The target is the transcriptional coactivator p15 (PC4) C-terminal domain-containing protein from Planctomycetota.

Target sequence: MTTNPSTTNSSNQPVSEVRDGAIKIAIFRNEPKQEGDRPRYSGKLTRSYRDASGDWHDTEYLSGTEFLRAARLMEKAYDAEIEQRAADKDAGPEPSV

Starting minibinder: SSDEDEDFEAVKAVIEALLKAFLEAVKAGNRSAARRQFRALITNAIAMAMKVKDPKKRNRLLVRAFFYILNRVLNADDLDDDDDDDDD

Predicted complex (target, then binder):
Amino acid sequence: MTTNPSTTNSSNQPVSEVRDGAIKIAIFRNEPKQEGDRPRYSGKLTRSYRDASGDWHDTEYLSGTEFLRAARLMEKAYDAEIEQRAADKDAGPEPSV
Amino acid sequence: SSDEDEDFEAVKAVIEALLKAFLEAVKAGNRSAARRQFRALITNAIAMAMKVKDPKKRNRLLVRAFFYILNRVLNADDLDDDDDDDDD
Repeated sequence: MTTNPSTTNSSNQPVSEVRDGAIKIAIFRNEPKQEGDRPRYSGKLTRSYRDASGDWHDTEYLSGTEFLRAARLMEKAYDAEIEQRAADKDAGPEPSV
Repeated sequence: SSDEDEDFEAVKAVIEALLKAFLEAVKAGNRSAARRQFRALITNAIAMAMKVKDPKKRNRLLVRAFFYILNRVLNADDLDDDDDDDDD
């Protein structure tokens, strides 16, 4: 039984996400530019909102207390990076070595 | 738009100054110090952004600052001394 639907690459998928209500930080893993380097990570901070038609969208615009909530999410994103780093060290850069 | 870039460069300079203590805590494995310094990065970015009175410019500045912080700290175990290697 080898039907693993999540075997696709992750360039368009975050490796981690943290949320506080509508506010989220998605963390993406980027392959190293140079052989031997470790993977690089990037993060994106967005807020989801519902338009007049009821459809959800993401925006980078925050206001008011949303900045305080985003600050808390930054700390959670840091904790998620720690978990990802630990997982990478267990697997190593090349698990077949 | 160029005024916003100047505002961001000022924020970036503060972030980079504080990043040294954060990176040293990470290298030492001192997670509680690293967390405190990370919180300081966020707090100072907010303080800098709040000096900008236009809410739209302030929002964009803060989002840029948070994105910058995230990308600097998410890769803290790497060669984060790249600033020194890429003298301009």

Every structure and outcome here comes from computer prediction, with nothing measured at the bench.

## Round 1: F38R

The binder's Phe38, on helix 2, rests against Met74, Glu75 and Tyr78 of the target's helix. With arginine there, the design is predicted to bind more weakly than the start, our first reference. No reliable pose emerges, but a charged side chain is probably a poor substitute for a ring beside methionine and tyrosine.

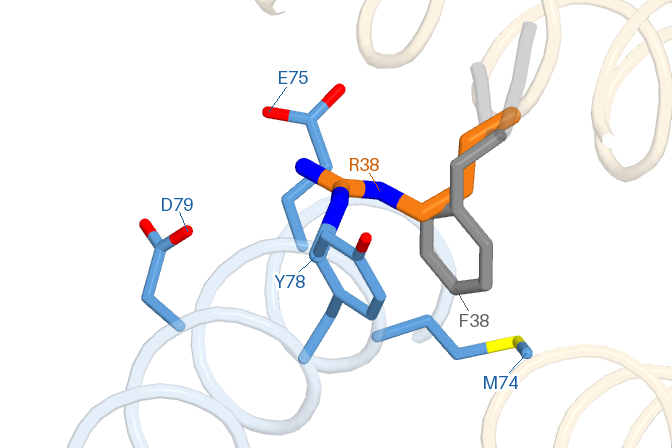
F38R, with the old side chain in gray, the new one in orange, and target Met74, Glu75, Tyr78 and Asp79 in blue. Dashes in these pictures mark polar contacts in a single prediction; only those that persist from model to model count as bonds in the text.

## Round 2: N71Q

On binder helix 3, Asn71 touches Ser42 in a target strand. Lengthening it to glutamine leaves predicted binding about the same. The new amide hydrogen-bonds to the backbone of target Gly43, apparently an even trade.

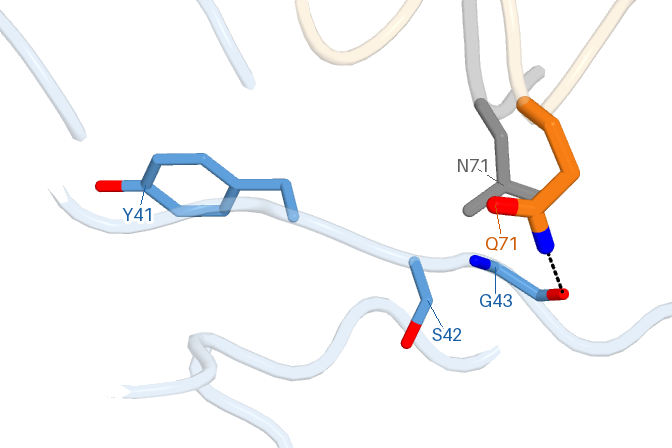
N71Q beside target Tyr41, Ser42 and Gly43.

## Round 3: F38G+F67E+L74A

Three hydrophobic binder residues change: Phe38 on the target's helix, Phe67 over target Gly43, and Leu74 against target Ile27, Ser42 and Glu81. The variant is predicted to bind more weakly and cannot be placed with confidence. Lost nonpolar surface is a likely cause, though no single edit can be blamed.

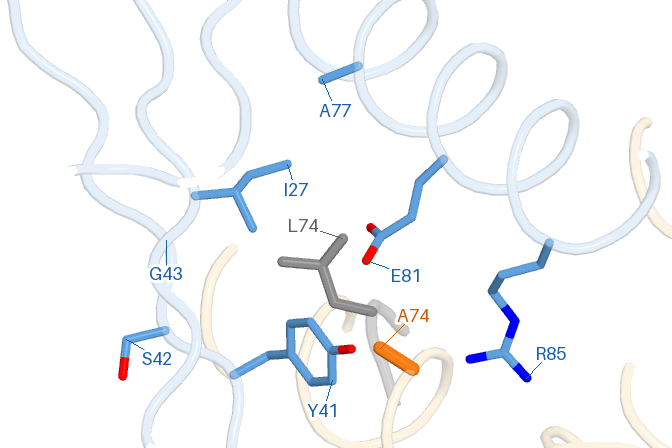
L74A among target residues including Ile27, Ser42, Glu81 and Arg85.

## Round 4: D78Q

Binder Asp78, far along helix 3, forms a salt bridge with target Arg40. Neutral glutamine makes little difference to predicted binding. It only grazes Arg40, which suggests the salt bridge contributes little.

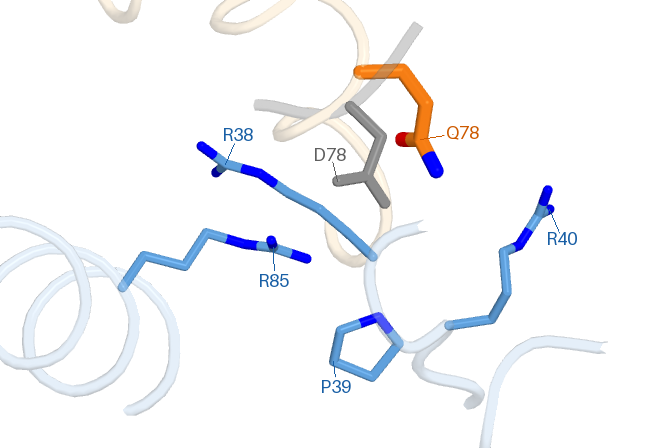
D78Q near target Arg38, Pro39, Arg40 and Arg85.

## Round 5: D78I

The same binder aspartate, paired with target Arg40, now becomes isoleucine. This design is predicted to bind far more tightly and becomes the reference.

Ile78 lies against target Arg38 and Arg85, and binder Asp77 gains contact with target Ile82, although binder Phe38 and Leu74 lose touch with target Tyr78 and Ile27, respectively. Arginine has a hydrocarbon stem beneath its charged tip, and isoleucine may exploit that surface better than aspartate or glutamine does in this design.

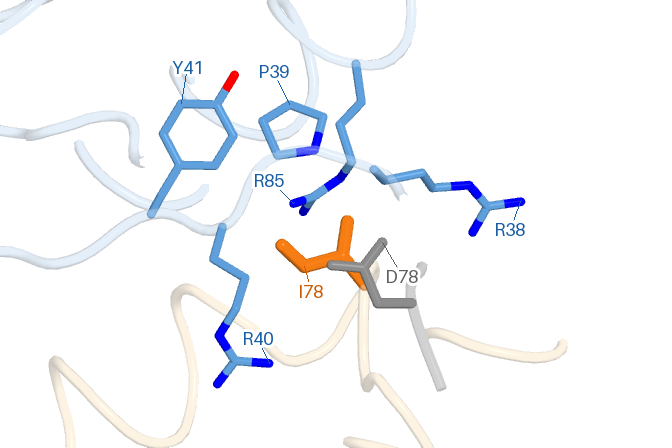
D78I with target Arg38, Arg40, Tyr41 and Arg85.

## Round 6: L74M

In the new reference, binder Leu74 meets target Ser42, Ala77 and Glu81. With methionine, the design is predicted to bind more weakly. Met74 keeps those partners and also reaches target Ile27, Tyr41 and Gly43, while binder Asp77 loses target Ile82. The wider reach may not repay that loss or the cost of ordering a flexible chain.

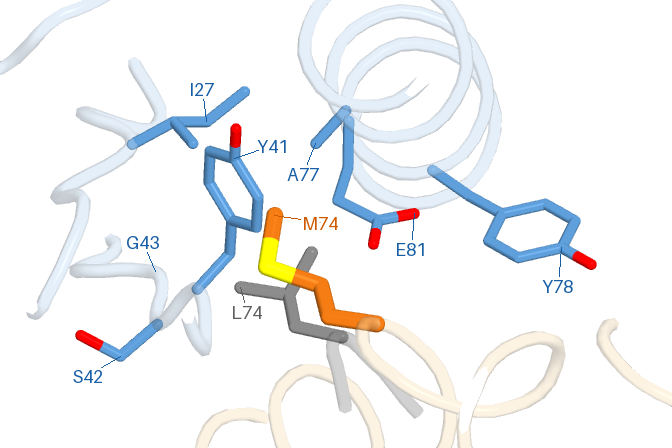
L74M amid target Ile27, Tyr41, Ser42, Ala77 and Glu81.

## Round 7: L62A+L74M+D77L

The methionine edit returns with two others on helix 3. Binder Leu62 touches target Phe67, while binder Asp77 contacts target Ile82 and forms a salt bridge with Arg85. Predicted binding is far weaker, with no dependable pose. L74M is already unfavorable alone, and trimming Leu62 may remove useful packing, but its effect cannot be separated from that of D77L.

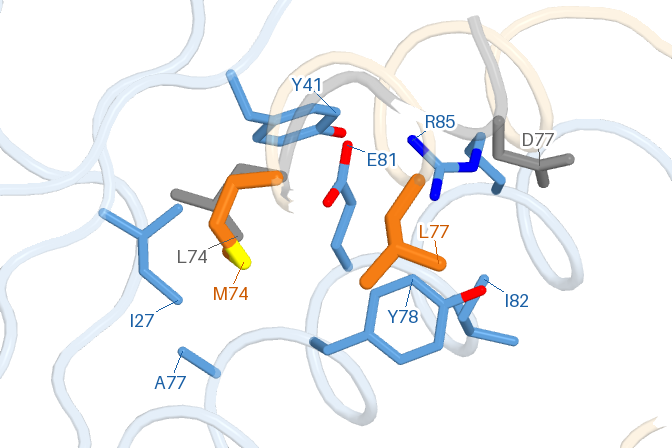
L74M+D77L overlaid on the reference pose, near target Ile27, Tyr78, Glu81, Ile82 and Arg85.

## Round 8: L62D

This time binder Leu62, the neighbor of target Phe67, changes alone. The aspartate variant is predicted to bind far more weakly. Its placement is uncertain, but a carboxylate is costly to pull out of water, and an aromatic ring probably offers little in return.

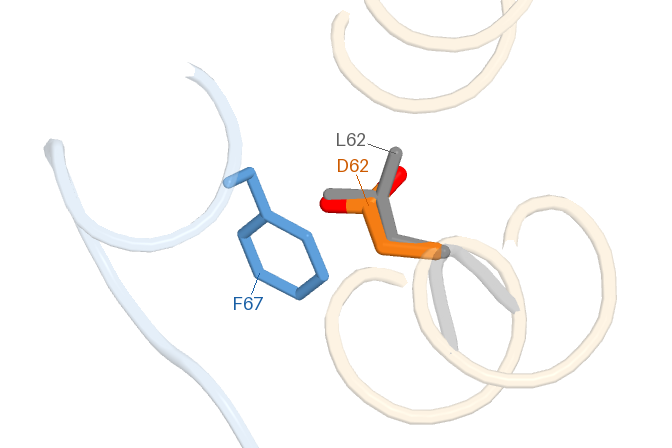
L62D overlaid on the reference pose, beside target Phe67.

## Round 9: I42L

Ile42 on binder helix 2 sits against target Ala71 and Met74. Swapping in its isomer, leucine, gives a design predicted to bind more weakly. Leu42 keeps both partners, while distant binder Asp77 loses target Ile82. The local contacts don't explain the result, though the fit may depend on where the side chain branches.

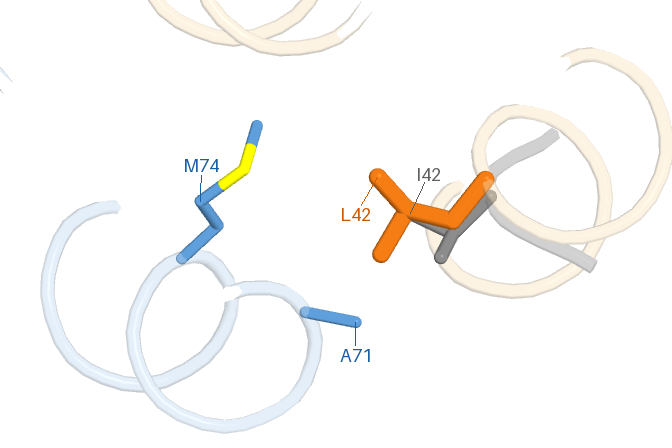
I42L against target Ala71 and Met74.

## Round 10: N59G+F67N+I78D

These edits span binder helix 3. Asn59 hydrogen-bonds to the backbone of target Leu62, binder Phe67 touches target Leu45 and Glu60, and Ile78 lies on target Arg38 and Arg85. The combination is predicted to bind more tightly, and all three edits enter the reference.

Gly59 bonds backbone to backbone with target Leu62, Asn67 hydrogen-bonds to the backbone of target Leu45, and the restored Asp78 pairs with target Arg38. On binder helix 2, Arg35 and Phe38 pick up target Tyr78, and Ile46 picks up target Phe67 as binder Val63 and Phe66 leave it. Satisfying the target's backbone may help seat the binder well enough to do without Ile78, but no edit can claim the gain alone.

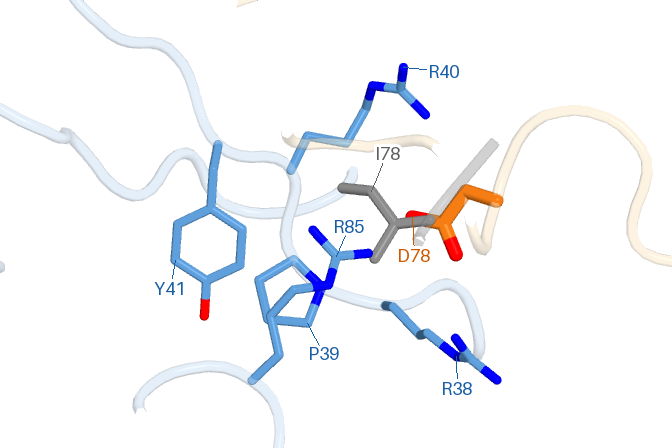
I78D near target Arg38, Pro39, Arg40 and Arg85.

## Round 11: R35Q+M50F+D78N

Binder Arg35 forms salt bridges with target Glu75 and Asp79, Met50 touches target Phe67, and Asp78 pairs with target Arg38. After the edits, predicted binding is essentially unchanged. Gln35 hydrogen-bonds to target Asp79, Phe50 stays on target Phe67, and Asn78 bonds to target Arg38, Arg85 and the Pro39 backbone. Hydrogen bonds may be compensating for the lost charge pairs.

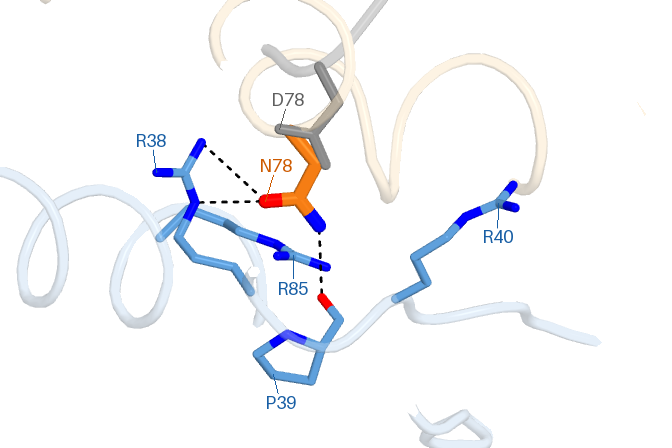
D78N with target Arg38, Pro39, Arg40 and Arg85.

## Round 12: D78Q

Glutamine again replaces binder Asp78, whose partner is now target Arg38. The design is predicted to bind about as tightly as the reference. Gln78 leans on that arginine and hydrogen-bonds to the backbone of target Pro39, so a negative charge again seems optional here.

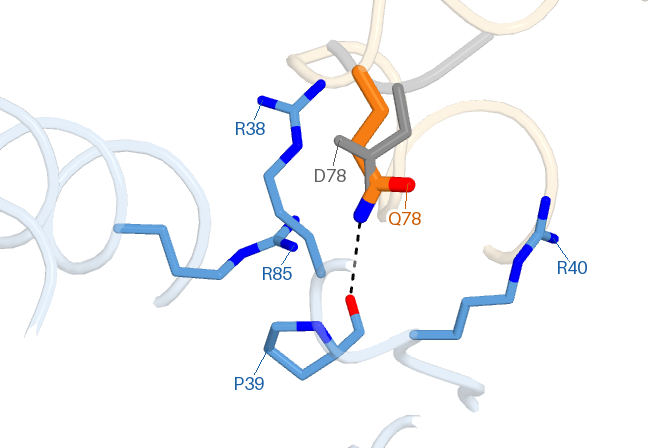
D78Q alongside target Arg38, Pro39, Arg40 and Arg85.

## Round 13: G59F

Binder Gly59, which shares a backbone hydrogen bond with target Leu62, receives an aromatic side chain. The prediction is for weaker binding. Phe59 touches target Leu62, Ser63 and Phe67, but the backbone bond disappears, and binder Met50, Val63 and Phe66 each lose a contact. The ring plausibly props the two proteins apart.

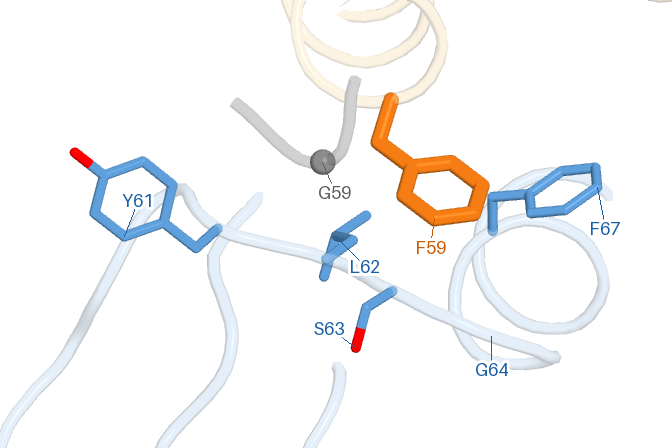
G59F beside target Tyr61, Leu62, Ser63 and Phe67.

## Round 14: K56M

Lys56 on binder helix 3 only brushes target Tyr61. Methionine leaves predicted binding roughly where it was. Met56 settles against the tyrosine, and binder Val73 and Leu74 reach target Ile82. Losses elsewhere, including the backbone hydrogen bond from Leu74 to target Arg85, may cancel those gains.

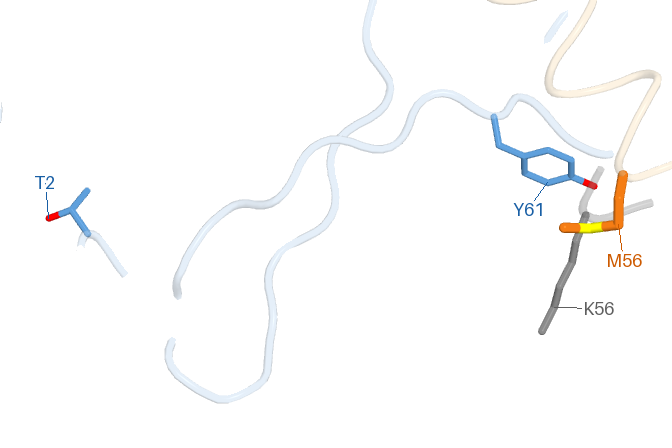
K56M with target Thr2 and Tyr61.

## Round 15: D77L

Binder Asp77 forms salt bridges with target Arg38 and Arg85. With leucine in its place, the design is predicted to bind more tightly and takes over as the reference.

Leu77 nestles among Tyr78, Glu81, Ile82 and Arg85 on the target's helix, and binder Arg35 and Asn75 add packing against target Asp79 and Tyr41, respectively. Covering this partly nonpolar patch seems to be worth more than the salt bridges. The same edit appears in round 7, a reminder that companions and background can hide an edit's value.

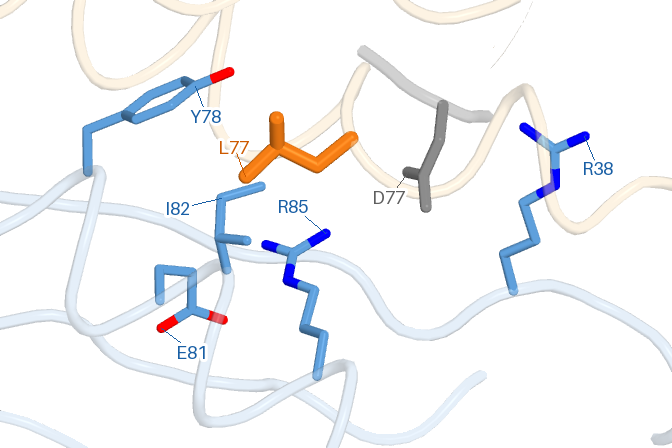
D77L among target Arg38, Tyr78, Glu81, Ile82 and Arg85.

## Round 16: R60K+V63L+N67K

Binder Arg60 skims target Glu60 and Tyr61, Val63 rests on the same loop, and Asn67 bonds to the backbone of target Leu45. Predicted binding holds steady, so the reference stays. Lys60 contacts target Tyr61, and Leu63 and Lys67 both touch target Leu45. The extra packing may offset the loss of Asn67's hydrogen bond and of some strand contacts made by binder Leu70 and Asn71.

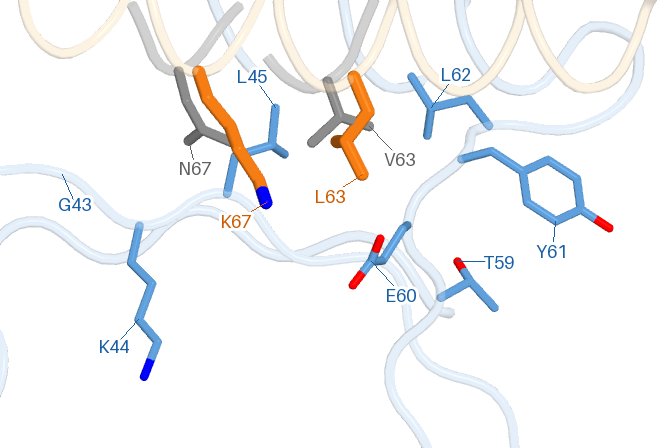
V63L+N67K near target Leu45, Glu60, Tyr61 and Leu62.

## Round 17: R31W+F66W+L70M

Binder Arg31 hardly reaches target Ile82. Phe66 is central, touching target Leu45, Leu62, Ala70, Ala71 and Met74, while Leu70 meets target Ile25, Gly43, Lys44 and Met74. The variant is predicted to bind far more weakly.

Trp31 rests on target Ile82, Trp66 trades target Leu62 for Phe67, and Met70 loses target Ile25 and Lys44. Binder Ile46, Val63 and Ile69 also shed contacts. A disturbed fit in the hydrophobic core is a reasonable guess, though none of these edits is tested alone.

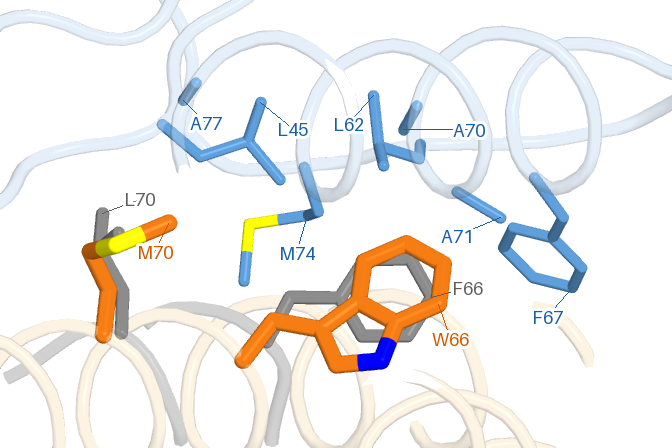
F66W+L70M against target Leu45, Leu62, Phe67, Ala70, Ala71 and Met74.

## Round 18: L62W+N67D+V73N

Binder Leu62 touches target Phe67, Asn67 bonds to the backbone of target Leu45, and Val73 sits against target Tyr78. Far weaker binding is predicted, and there is no trustworthy pose to inspect. Tryptophan may crowd its site, aspartate lacks asparagine's hydrogen-bond donor, and Asn73 makes a nonpolar contact polar. Any of these could contribute.

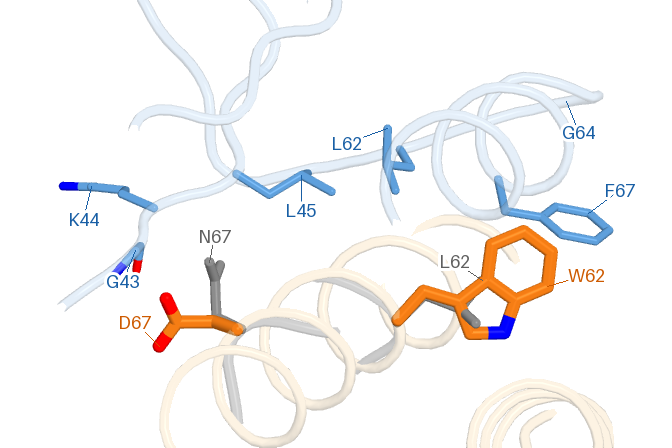
L62W+N67D overlaid on the reference pose, near target Gly43, Lys44, Leu45 and Phe67.

## What the predictions favor

The best design is the one from round 15, predicted to bind far more tightly than the start, with a confidently modelled interface. It carries N59G+F67N+D77L, position 78 having returned to aspartate.

Final sequence: SSDEDEDFEAVKAVIEALLKAFLEAVKAGNRSAARRQFRALITNAIAMAMKVKDPKKRGRLLVRAFNYILNRVLNALDLDDDDDDDDD

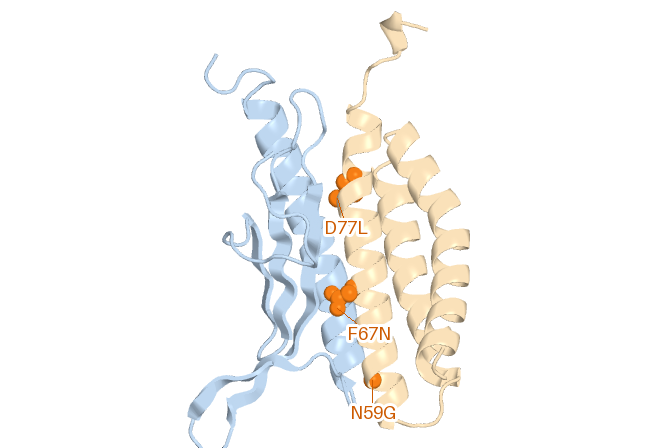
The final complex, with the target in pale blue, the binder in pale orange, and the side chains that differ from the start as orange spheres.

The predictions favor a closely fitted hydrophobic face. Binder Phe38, Ile42, Phe66, Ile69 and Leu70 surround target Met74, while binder Ile46, Met50 and Leu62 cover target Phe67. Single edits support keeping the ring at binder position 38, isoleucine at 42, and leucine at 62 and 74. Leucine at 77 extends this face along the target's helix.

Along the target's strand and loop, the favored design makes hydrogen bonds to the backbone through binder Asn67, Asn71 and Asn75, and glycine suits position 59 better than a bulky ring. Binder position 56 accepts lysine or methionine. Position 78 tolerates several polar residues, and isoleucine there brings a large predicted gain in the starting design.

The predictions argue against charge at binder positions 38 and 62, bulk at 59, and reshaping several core side chains at once. They also discourage adding contacts for their own sake: binder Met74 and Phe59 each touch more of the target, yet both designs are predicted to bind more weakly.